User: The target is a signal transduction histidine kinase internal region domain-containing protein from Bacteroidota.

Target sequence: MAGELKFAETYVRLQQTRFERGLLVNFLVPEEYYHRKIAPVTLQNMIENAIKHNIIDEESPLEIDIYSEDDYIVVRNNLQKKNFVETSNRQGLNNLQSLYHYLSDRAVEIEENKNYFMVKIPLL

Starting minibinder: QMSPIKKILLNMMKGQASNMAEFLMEDSKVAEKVKKLRDEFIKKINEEGKDYDELIEEYYSFKEKMMDLYRANQ

A model of the two together, with the target as the first chain:
């Protein structure tokens, strides 16, 4: 997973050249989790989904937290829904859910409320 | 013909490769190298007979090369 976190960090820096201080991403995964595995498409898919479905603005930034909990990697963002995106954050994750159905006995877990959108990916 | 897991993975990898390449192509210093890497990667993952592990290995190799281009031009 160390490599996936480094790829995700670089991808965030690329996105931040466009969004500047409007996009904030906190990498909070402890080193003891770095030996755990996820599919290499996972973090980029979740970050892209958060960016696609939320308003990103320096006065109201999109904040994404990436951390570990039990045997999961968790990606959580504050909700700043766009007016014209009728696809839900959940629909943007259909391929990821399908992929993990084949990779793990544990399902991808998705939680949305008025304050945040959260996805839990089972560690492999 | 193509297994469900392989089909899902290929679709996700192609989309992510294209998205990353578009960002890096905005920097004209690397644009041709980035285009070449993306096109070579897409060609490799579309070759018949690759299994899940081989597709994962190709994707890691692609990401590493893109990271190297990004770092070299900081």
């Amino acid at each position: 997973m160390a490599g996936e976190l480094k790829f995700a960090e670089t991808y965030v820096r690329l996105q931040q050249t466009r969004f500047e201080r409007g996009l904030l991403v906190n990498f909070l995964v402890p080193e003891e989790y770095y030996h755990r595995k996820i599919a290499p498409v996972t973090l980029q898919n979740m970050i892209e989904n958060a960016i696609k479905h939320n308003i990103i603005d320096e006065e109201s930034p999109l904040e994404i937290d990436i951390y570990s909990e039990d045997d999961y990697i968790v990606v959580r963002n504050n909700l700043q829904k766009k007016n014209f995106v009728e696809t839900s954050n959940r629909q943007g994750l259909n391929n990821l859910q399908s992929l993990y159905h084949y990779l793990s006995d544990r399902a991808v877990e998705i939680e949305e409320n008025k304050n945040y959108f959260m996805v839990k990916i089972p560690l492999l | 013909q193509m297994s469900p897991i392989k089909k899902i993975l290929l679709n996700m990898m192609k989309g992510q490769a294209s998205n990353m390449a578009e960002f890096l192509m905005e920097d004209s210093k690397v644009a041709e190298k980035v285009k070449k890497l993306r096109d070579e990667f897409i060609k490799k993952i579309n070759e018949e007979g690759k299994d899940y592990d081989e597709l994962i290995e190709e994707y890691y190799s692609f990401k590493e090369k893109m990271m190297d281009l990004y770092r070299a031009n900081q």

Reply: All structures and effects on binding here are a prediction model's plausible guesses, not measurements.

User: What does Met20→Arg + Tyr59→Gln do to the starting binder?

Reply: It is predicted to be strongly deleterious. In the starting design, our reference, Met20 on helix 1 grazes target Gln44, while Tyr59 on helix 3 rests against target Pro40 and Val41. The mutant cannot be placed reliably. Losing aromatic cover over that nonpolar patch may hurt, as may the added charge, but the two effects are not separated.

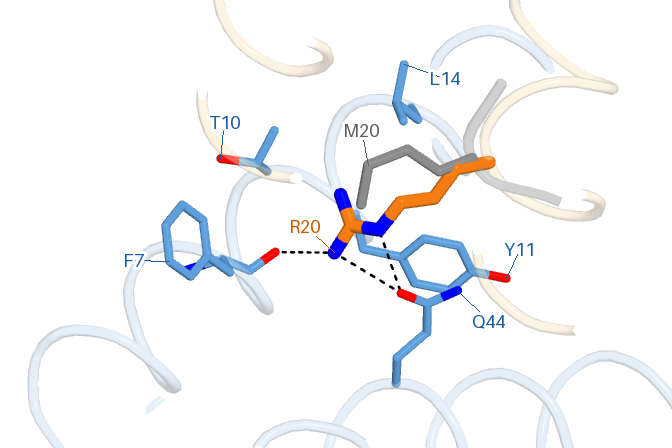
Met20→Arg, with the old side chain gray, the new one orange, and target residues including Phe7, Tyr11 and Gln44 blue. The close-ups each come from a single predicted structure, whose polar contacts are dashed; some don't hold up in repeat predictions, and the text doesn't count them.

User: What about Ile8→Val?

Reply: Predicted binding is greatly reduced. Ile8, on helix 1, nestles among target Asn95, Ser98, Leu99 and Tyr102. Valine is only one carbon smaller, yet no dependable complex emerges, suggesting that this site needs isoleucine's full reach.

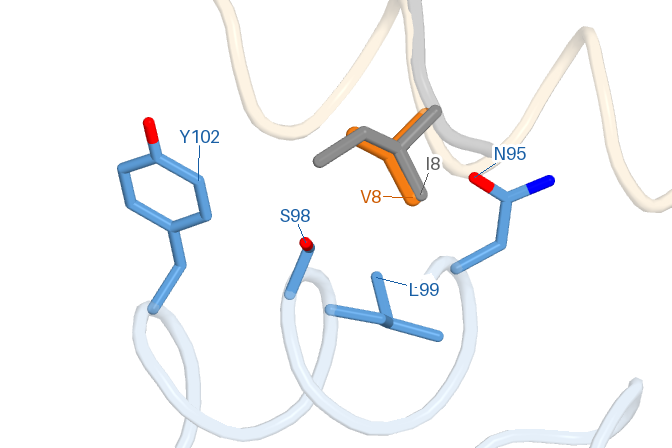
Ile8→Val beside target Asn95, Ser98, Leu99 and Tyr102.

User: And Asn19→Met?

Reply: The predicted effect is strongly negative. Asn19, on helix 1, hydrogen-bonds to target Glu48, whereas methionine merely lies against it, probably a poor match for a carboxylate. Other losses include the salt bridge from binder Glu26 to target Arg18.

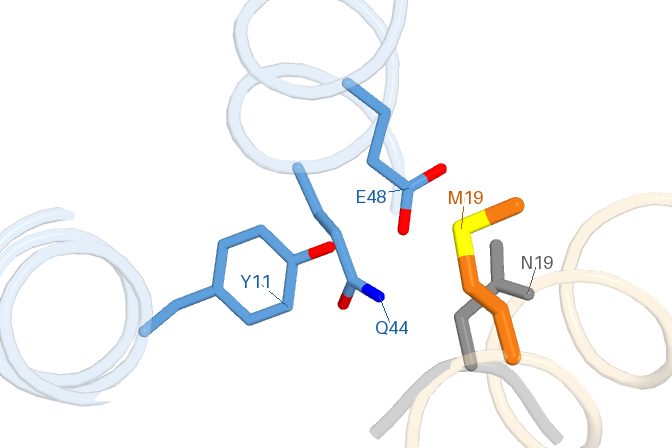
Asn19→Met near target Tyr11, Gln44 and Glu48.

User: How does Asn19→Leu compare with the reference?

Reply: This mutant is far less likely to bind, by the model. The arrangement of its complex is uncertain, but leucine, like methionine, has no side-chain donor for target Glu48, which may explain both results.

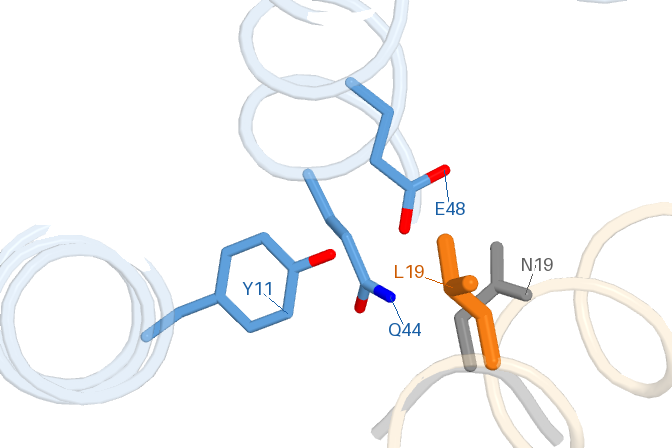
Asn19→Leu near target Tyr11, Gln44 and Glu48.

User: What happens with Ile8→Ser + Phe23→Gln?

Reply: The pair is expected to reduce affinity sharply. It removes the isoleucine beside target Leu99 and Tyr102, along with the helix 1 ring covering target Leu14, Gln15 and Arg18, and leaves no trustworthy binding mode. Given the valine result, shrinking position 8 could be enough, so this says little about position 23.

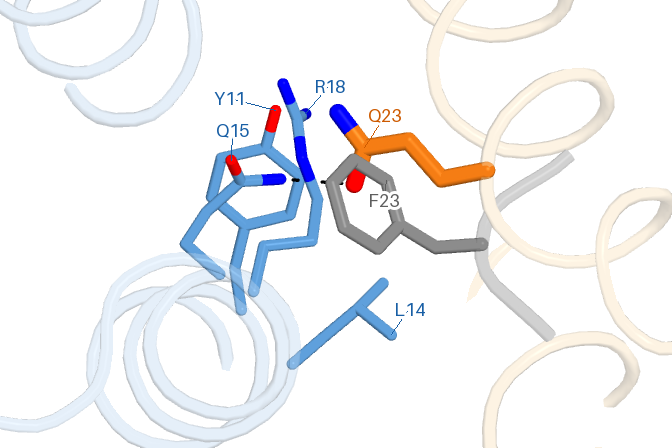
Phe23→Gln with target Tyr11, Leu14, Gln15 and Arg18.

User: And Gln16→Asp + Tyr70→Trp?

Reply: Predicted binding is reduced. Gln16, on helix 1, hydrogen-bonds to the backbone of target Val41; the shorter aspartate loses that link and bonds to target Gln44. On helix 3, tryptophan keeps Tyr70's contact with target Leu14 but trades Thr10 for Arg13. The binder's Glu26 salt bridge also goes. Either mutation could be responsible.

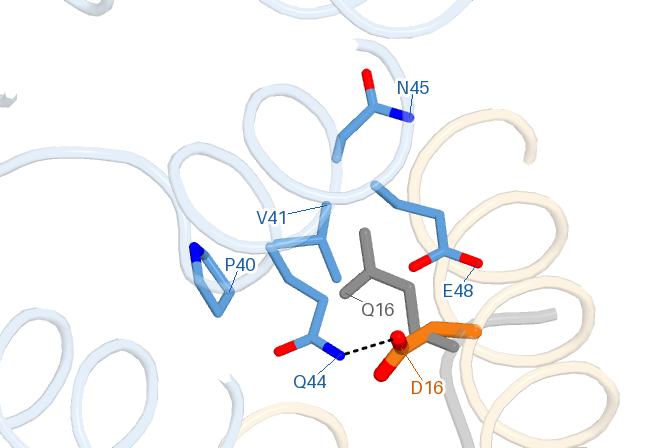
Gln16→Asp among target Val41, Gln44, Asn45 and Glu48.

User: What does Tyr70→Phe do?

Reply: It is predicted to be beneficial, and this mutant becomes the reference. Without its hydroxyl, the ring keeps target Thr10 and Leu14 and also reaches Arg13 and Thr17. A plain phenyl ring seems to settle more fully along this target helix.

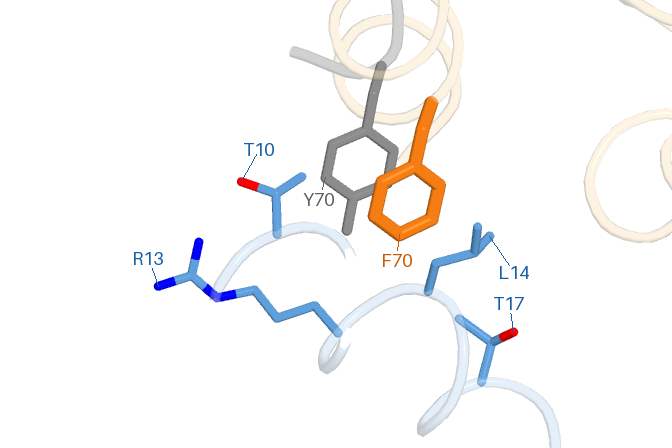
Tyr70→Phe alongside target Thr10, Arg13, Leu14 and Thr17.

User: On that background, what about Lys63→Phe?

Reply: Predicted binding is essentially unchanged, so Lys63 stays. This helix 3 lysine forms a salt bridge with target Glu4, touches Phe7 and hydrogen-bonds to the Pro40 backbone. Phenylalanine instead sits against target Phe7, Thr10, Tyr11 and Gln44. The extra packing may roughly repay the lost polar bonds.

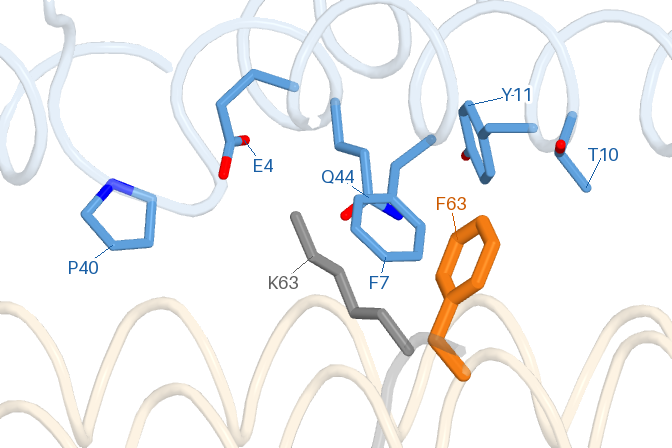
Lys63→Phe with target Glu4, Phe7, Tyr11 and Pro40.

User: And Met20→Lys + Arg71→Asn?

Reply: The predicted effect is strongly negative. In the reference, Met20 lies against target Phe7 and Tyr11, while Arg71 on helix 3 only brushes target Thr10. The mutant has no convincing placement. I suspect the charge replacing a nonpolar contact at position 20, as with arginine earlier, but neither mutation there comes alone.

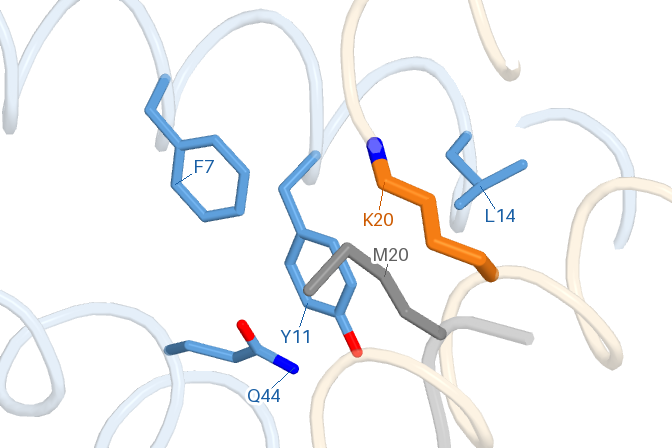
Met20→Lys overlaid on the reference pose, near target Phe7, Tyr11, Leu14 and Gln44.

User: How does Met12→Tyr fare?

Reply: It is expected to reduce affinity greatly. Met12, on helix 1, fits between target Val41, Asn45, Asn95 and Leu96. With tyrosine, the model cannot settle on a complex. A rigid ring with a polar tip probably cannot occupy the space that flexible methionine fills.

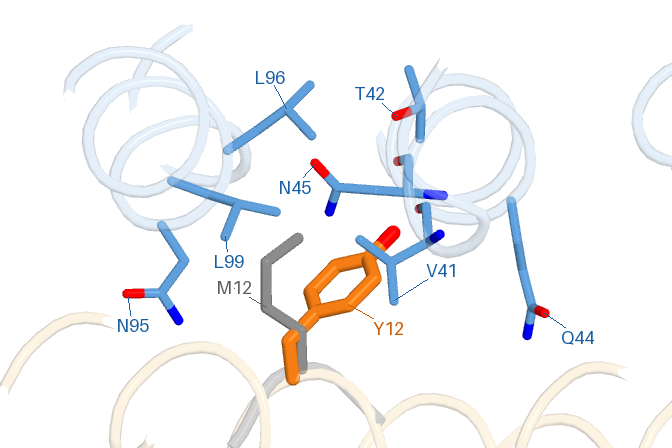
Met12→Tyr overlaid on the reference pose, among target Val41, Asn45, Asn95 and Leu96.

User: What about Arg71→Phe?

Reply: Predicted binding is improved, so Phe71 joins Phe70 in the reference. Where arginine hardly meets the target, phenylalanine leans on target Arg13 and Leu14. Covering that leucine and removing a positive charge near Arg13 may both help. The gain comes despite binder Asn19 losing its hydrogen bond to target Glu48, so that bond alone may not explain the earlier results at position 19.

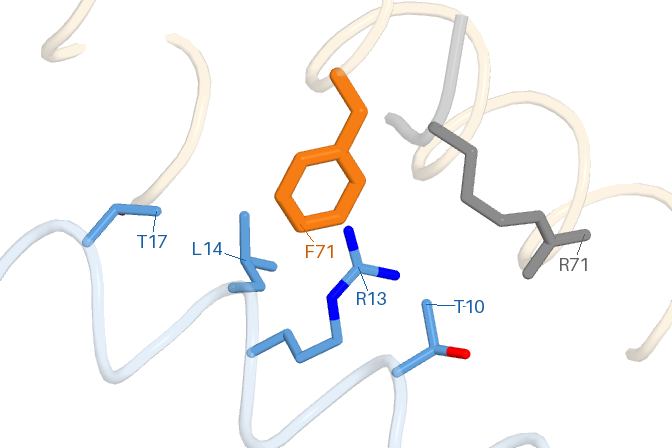
Arg71→Phe beside target Thr10, Arg13, Leu14 and Thr17.

User: And Phe23→Asp + Leu24→Val?

Reply: This mutant is more likely to bind, by the model, and both mutations enter the reference. Aspartate gives up the ring's contact with target Leu14 but hydrogen-bonds to Gln15 and forms a salt bridge with Arg18. Next door, the shorter valine draws back from target Leu14. Binder Asn19 regains its bond, and binder Phe70 reaches target Arg18. Charge pairing is a plausible reason, though valine's share is unknown.

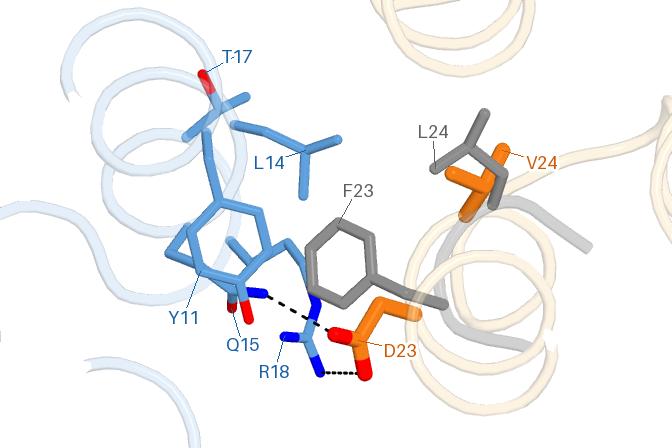
Phe23→Asp + Leu24→Val with target Leu14, Gln15 and Arg18.

User: What does Pro4→Glu do?

Reply: It is predicted to be neutral, and Pro4 is retained. Either side chain touches target Tyr102 from the start of helix 1, so this contact appears undemanding.

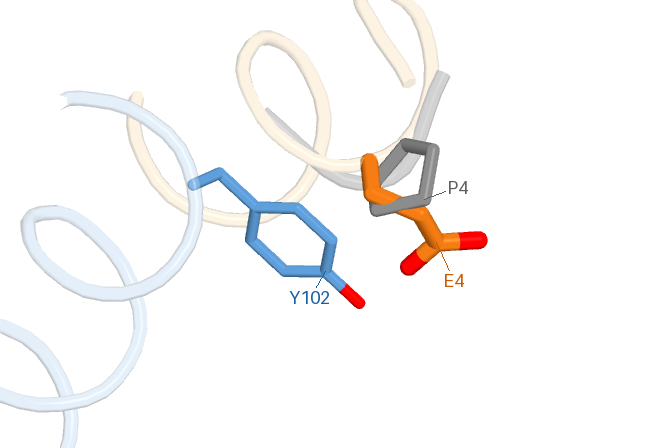
Pro4→Glu next to target Tyr102.

User: How about Tyr60→Lys + Glu64→Gly?

Reply: Together they are expected to reduce affinity. Tyr60, on helix 3, hydrogen-bonds to target Glu4 and rests on Phe7 and Pro40. Lysine only skims target Glu4 and Pro40, despite its complementary charge. Position 64 scarcely meets target Phe7 either way. The lost ring is a likely cause, although glycine could also loosen the helix.

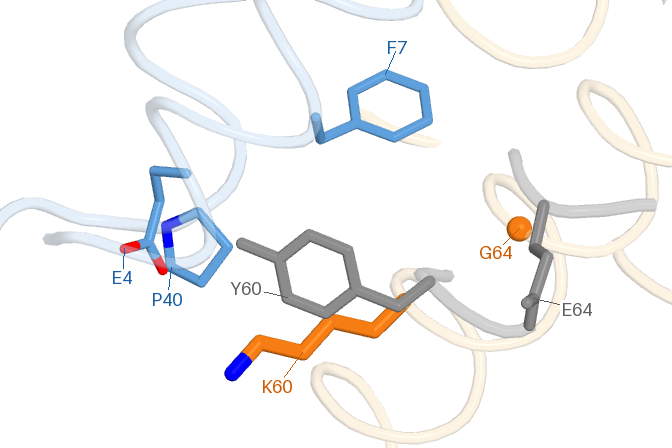
Tyr60→Lys + Glu64→Gly near target Glu4, Phe7 and Pro40.

User: And Lys63→Phe + Glu64→Asn?

Reply: Predicted binding is about the same, so the reference stands. Lys63 here touches target Phe7 and hydrogen-bonds to Gln44. Phenylalanine again spreads over target Phe7, Thr10, Tyr11 and Gln44, while position 64 remains peripheral. This looks like another even trade of polar bonding for packing.

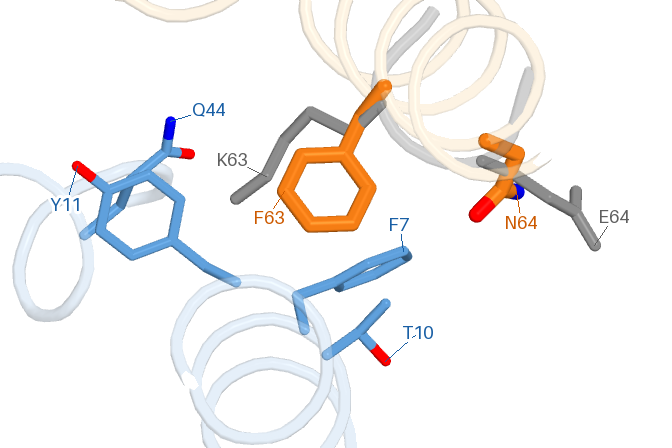
Lys63→Phe + Glu64→Asn with target Phe7, Thr10, Tyr11 and Gln44.

User: What happens with Asn19→Asp + Phe71→Gln?

Reply: The pair is predicted to be highly deleterious. Aspartate puts a negative charge beside target Glu48, where asparagine offers a hydrogen bond. Glutamine loses the ring's contact with target Leu14 and barely reaches Arg13. Repulsion and lost packing probably both contribute.

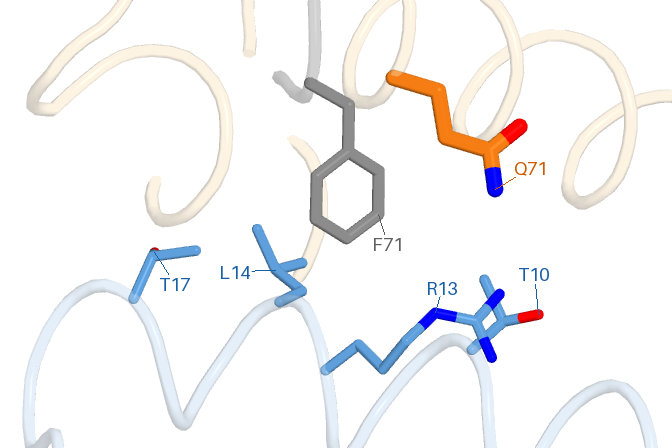
Phe71→Gln beside target Thr10, Arg13, Leu14 and Thr17.

User: What about Gln16→Leu?

Reply: By the model, binding becomes much less likely. Leucine still touches target Val41 and Gln44, and adds Asn45, but its side chain cannot hydrogen-bond to the Val41 backbone. The aspartate mutant loses the same link, which suggests that it matters more than extra packing here.

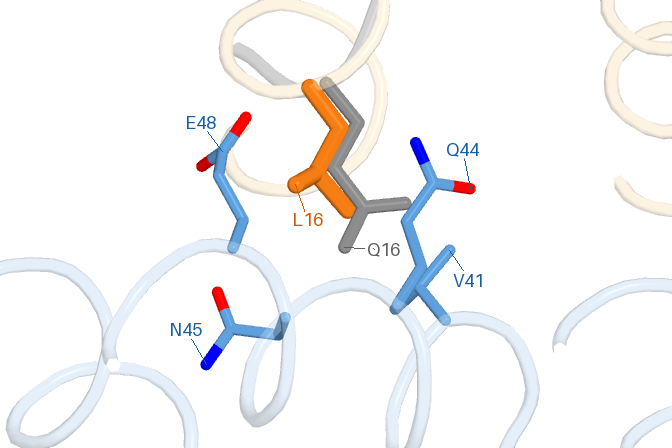
Gln16→Leu among target Val41, Gln44, Asn45 and Glu48.

User: And Met20→Gln + Tyr59→Phe?

Reply: The predicted effect is strongly negative. Glutamine loosens Met20's contact with target Gln44, while phenylalanine keeps Tyr59's contacts with target Pro40 and Val41. Elsewhere, binder Asn19 loses its bond to target Glu48, and binder Asp23 and Phe70 no longer press against target Arg18. The modest local changes do not readily explain so large an effect.

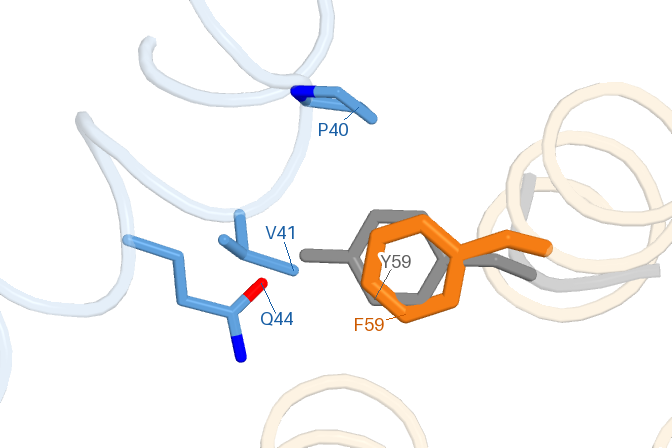
Tyr59→Phe near target Pro40, Val41 and Gln44.

User: Which design comes out best overall?

Reply: The one carrying Phe23→Asp + Leu24→Val + Tyr70→Phe + Arg71→Phe. Its predicted binding is far better than the starting design's, and its interface is modelled with confidence.

Final sequence: QMSPIKKILLNMMKGQASNMAEDVMEDSKVAEKVKKLRDEFIKKINEEGKDYDELIEEYYSFKEKMMDLFFANQ

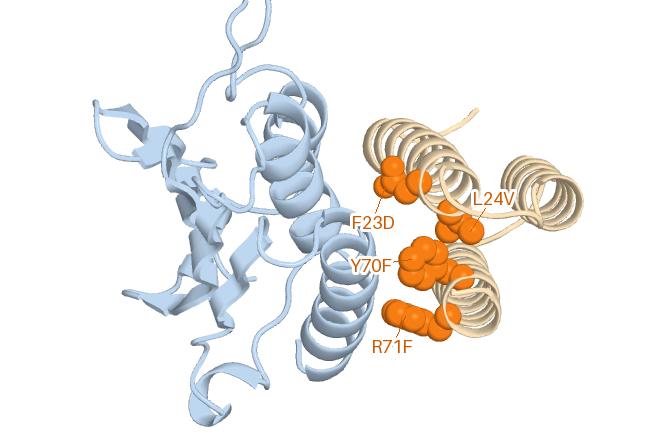
The whole final complex, with the target pale blue, the binder pale orange, and side chains that differ from the start as orange spheres.

User: What does this target want from a binder?

Reply: On binder helix 1, the predictions favor closely fitted nonpolar side chains followed by specific polar ones. Ile8 lies against target Leu99 and Tyr102, and flexible Met12 fits between target Val41 and Leu96. Gln16 donates a hydrogen bond to the target's Val41 backbone, Asn19 offers a neutral amide to target Glu48, and Asp23, introduced with Val24, pairs with target Gln15 and Arg18.

On helix 3 they favor aromatic rings: Tyr59 and Tyr60 around target Pro40, and Phe70 and Phe71 around target Leu14. Binder positions 4, 63 and 64 show some latitude.

The predictions argue against shrinking Ile8, putting tyrosine at 12, or replacing the amides at 16 and 19 with nonpolar side chains. On the weaker evidence of paired mutations, they also disfavor acids at 16 and 19, charged or polar replacements for Met20, and losing the rings at 59, 60 or 71.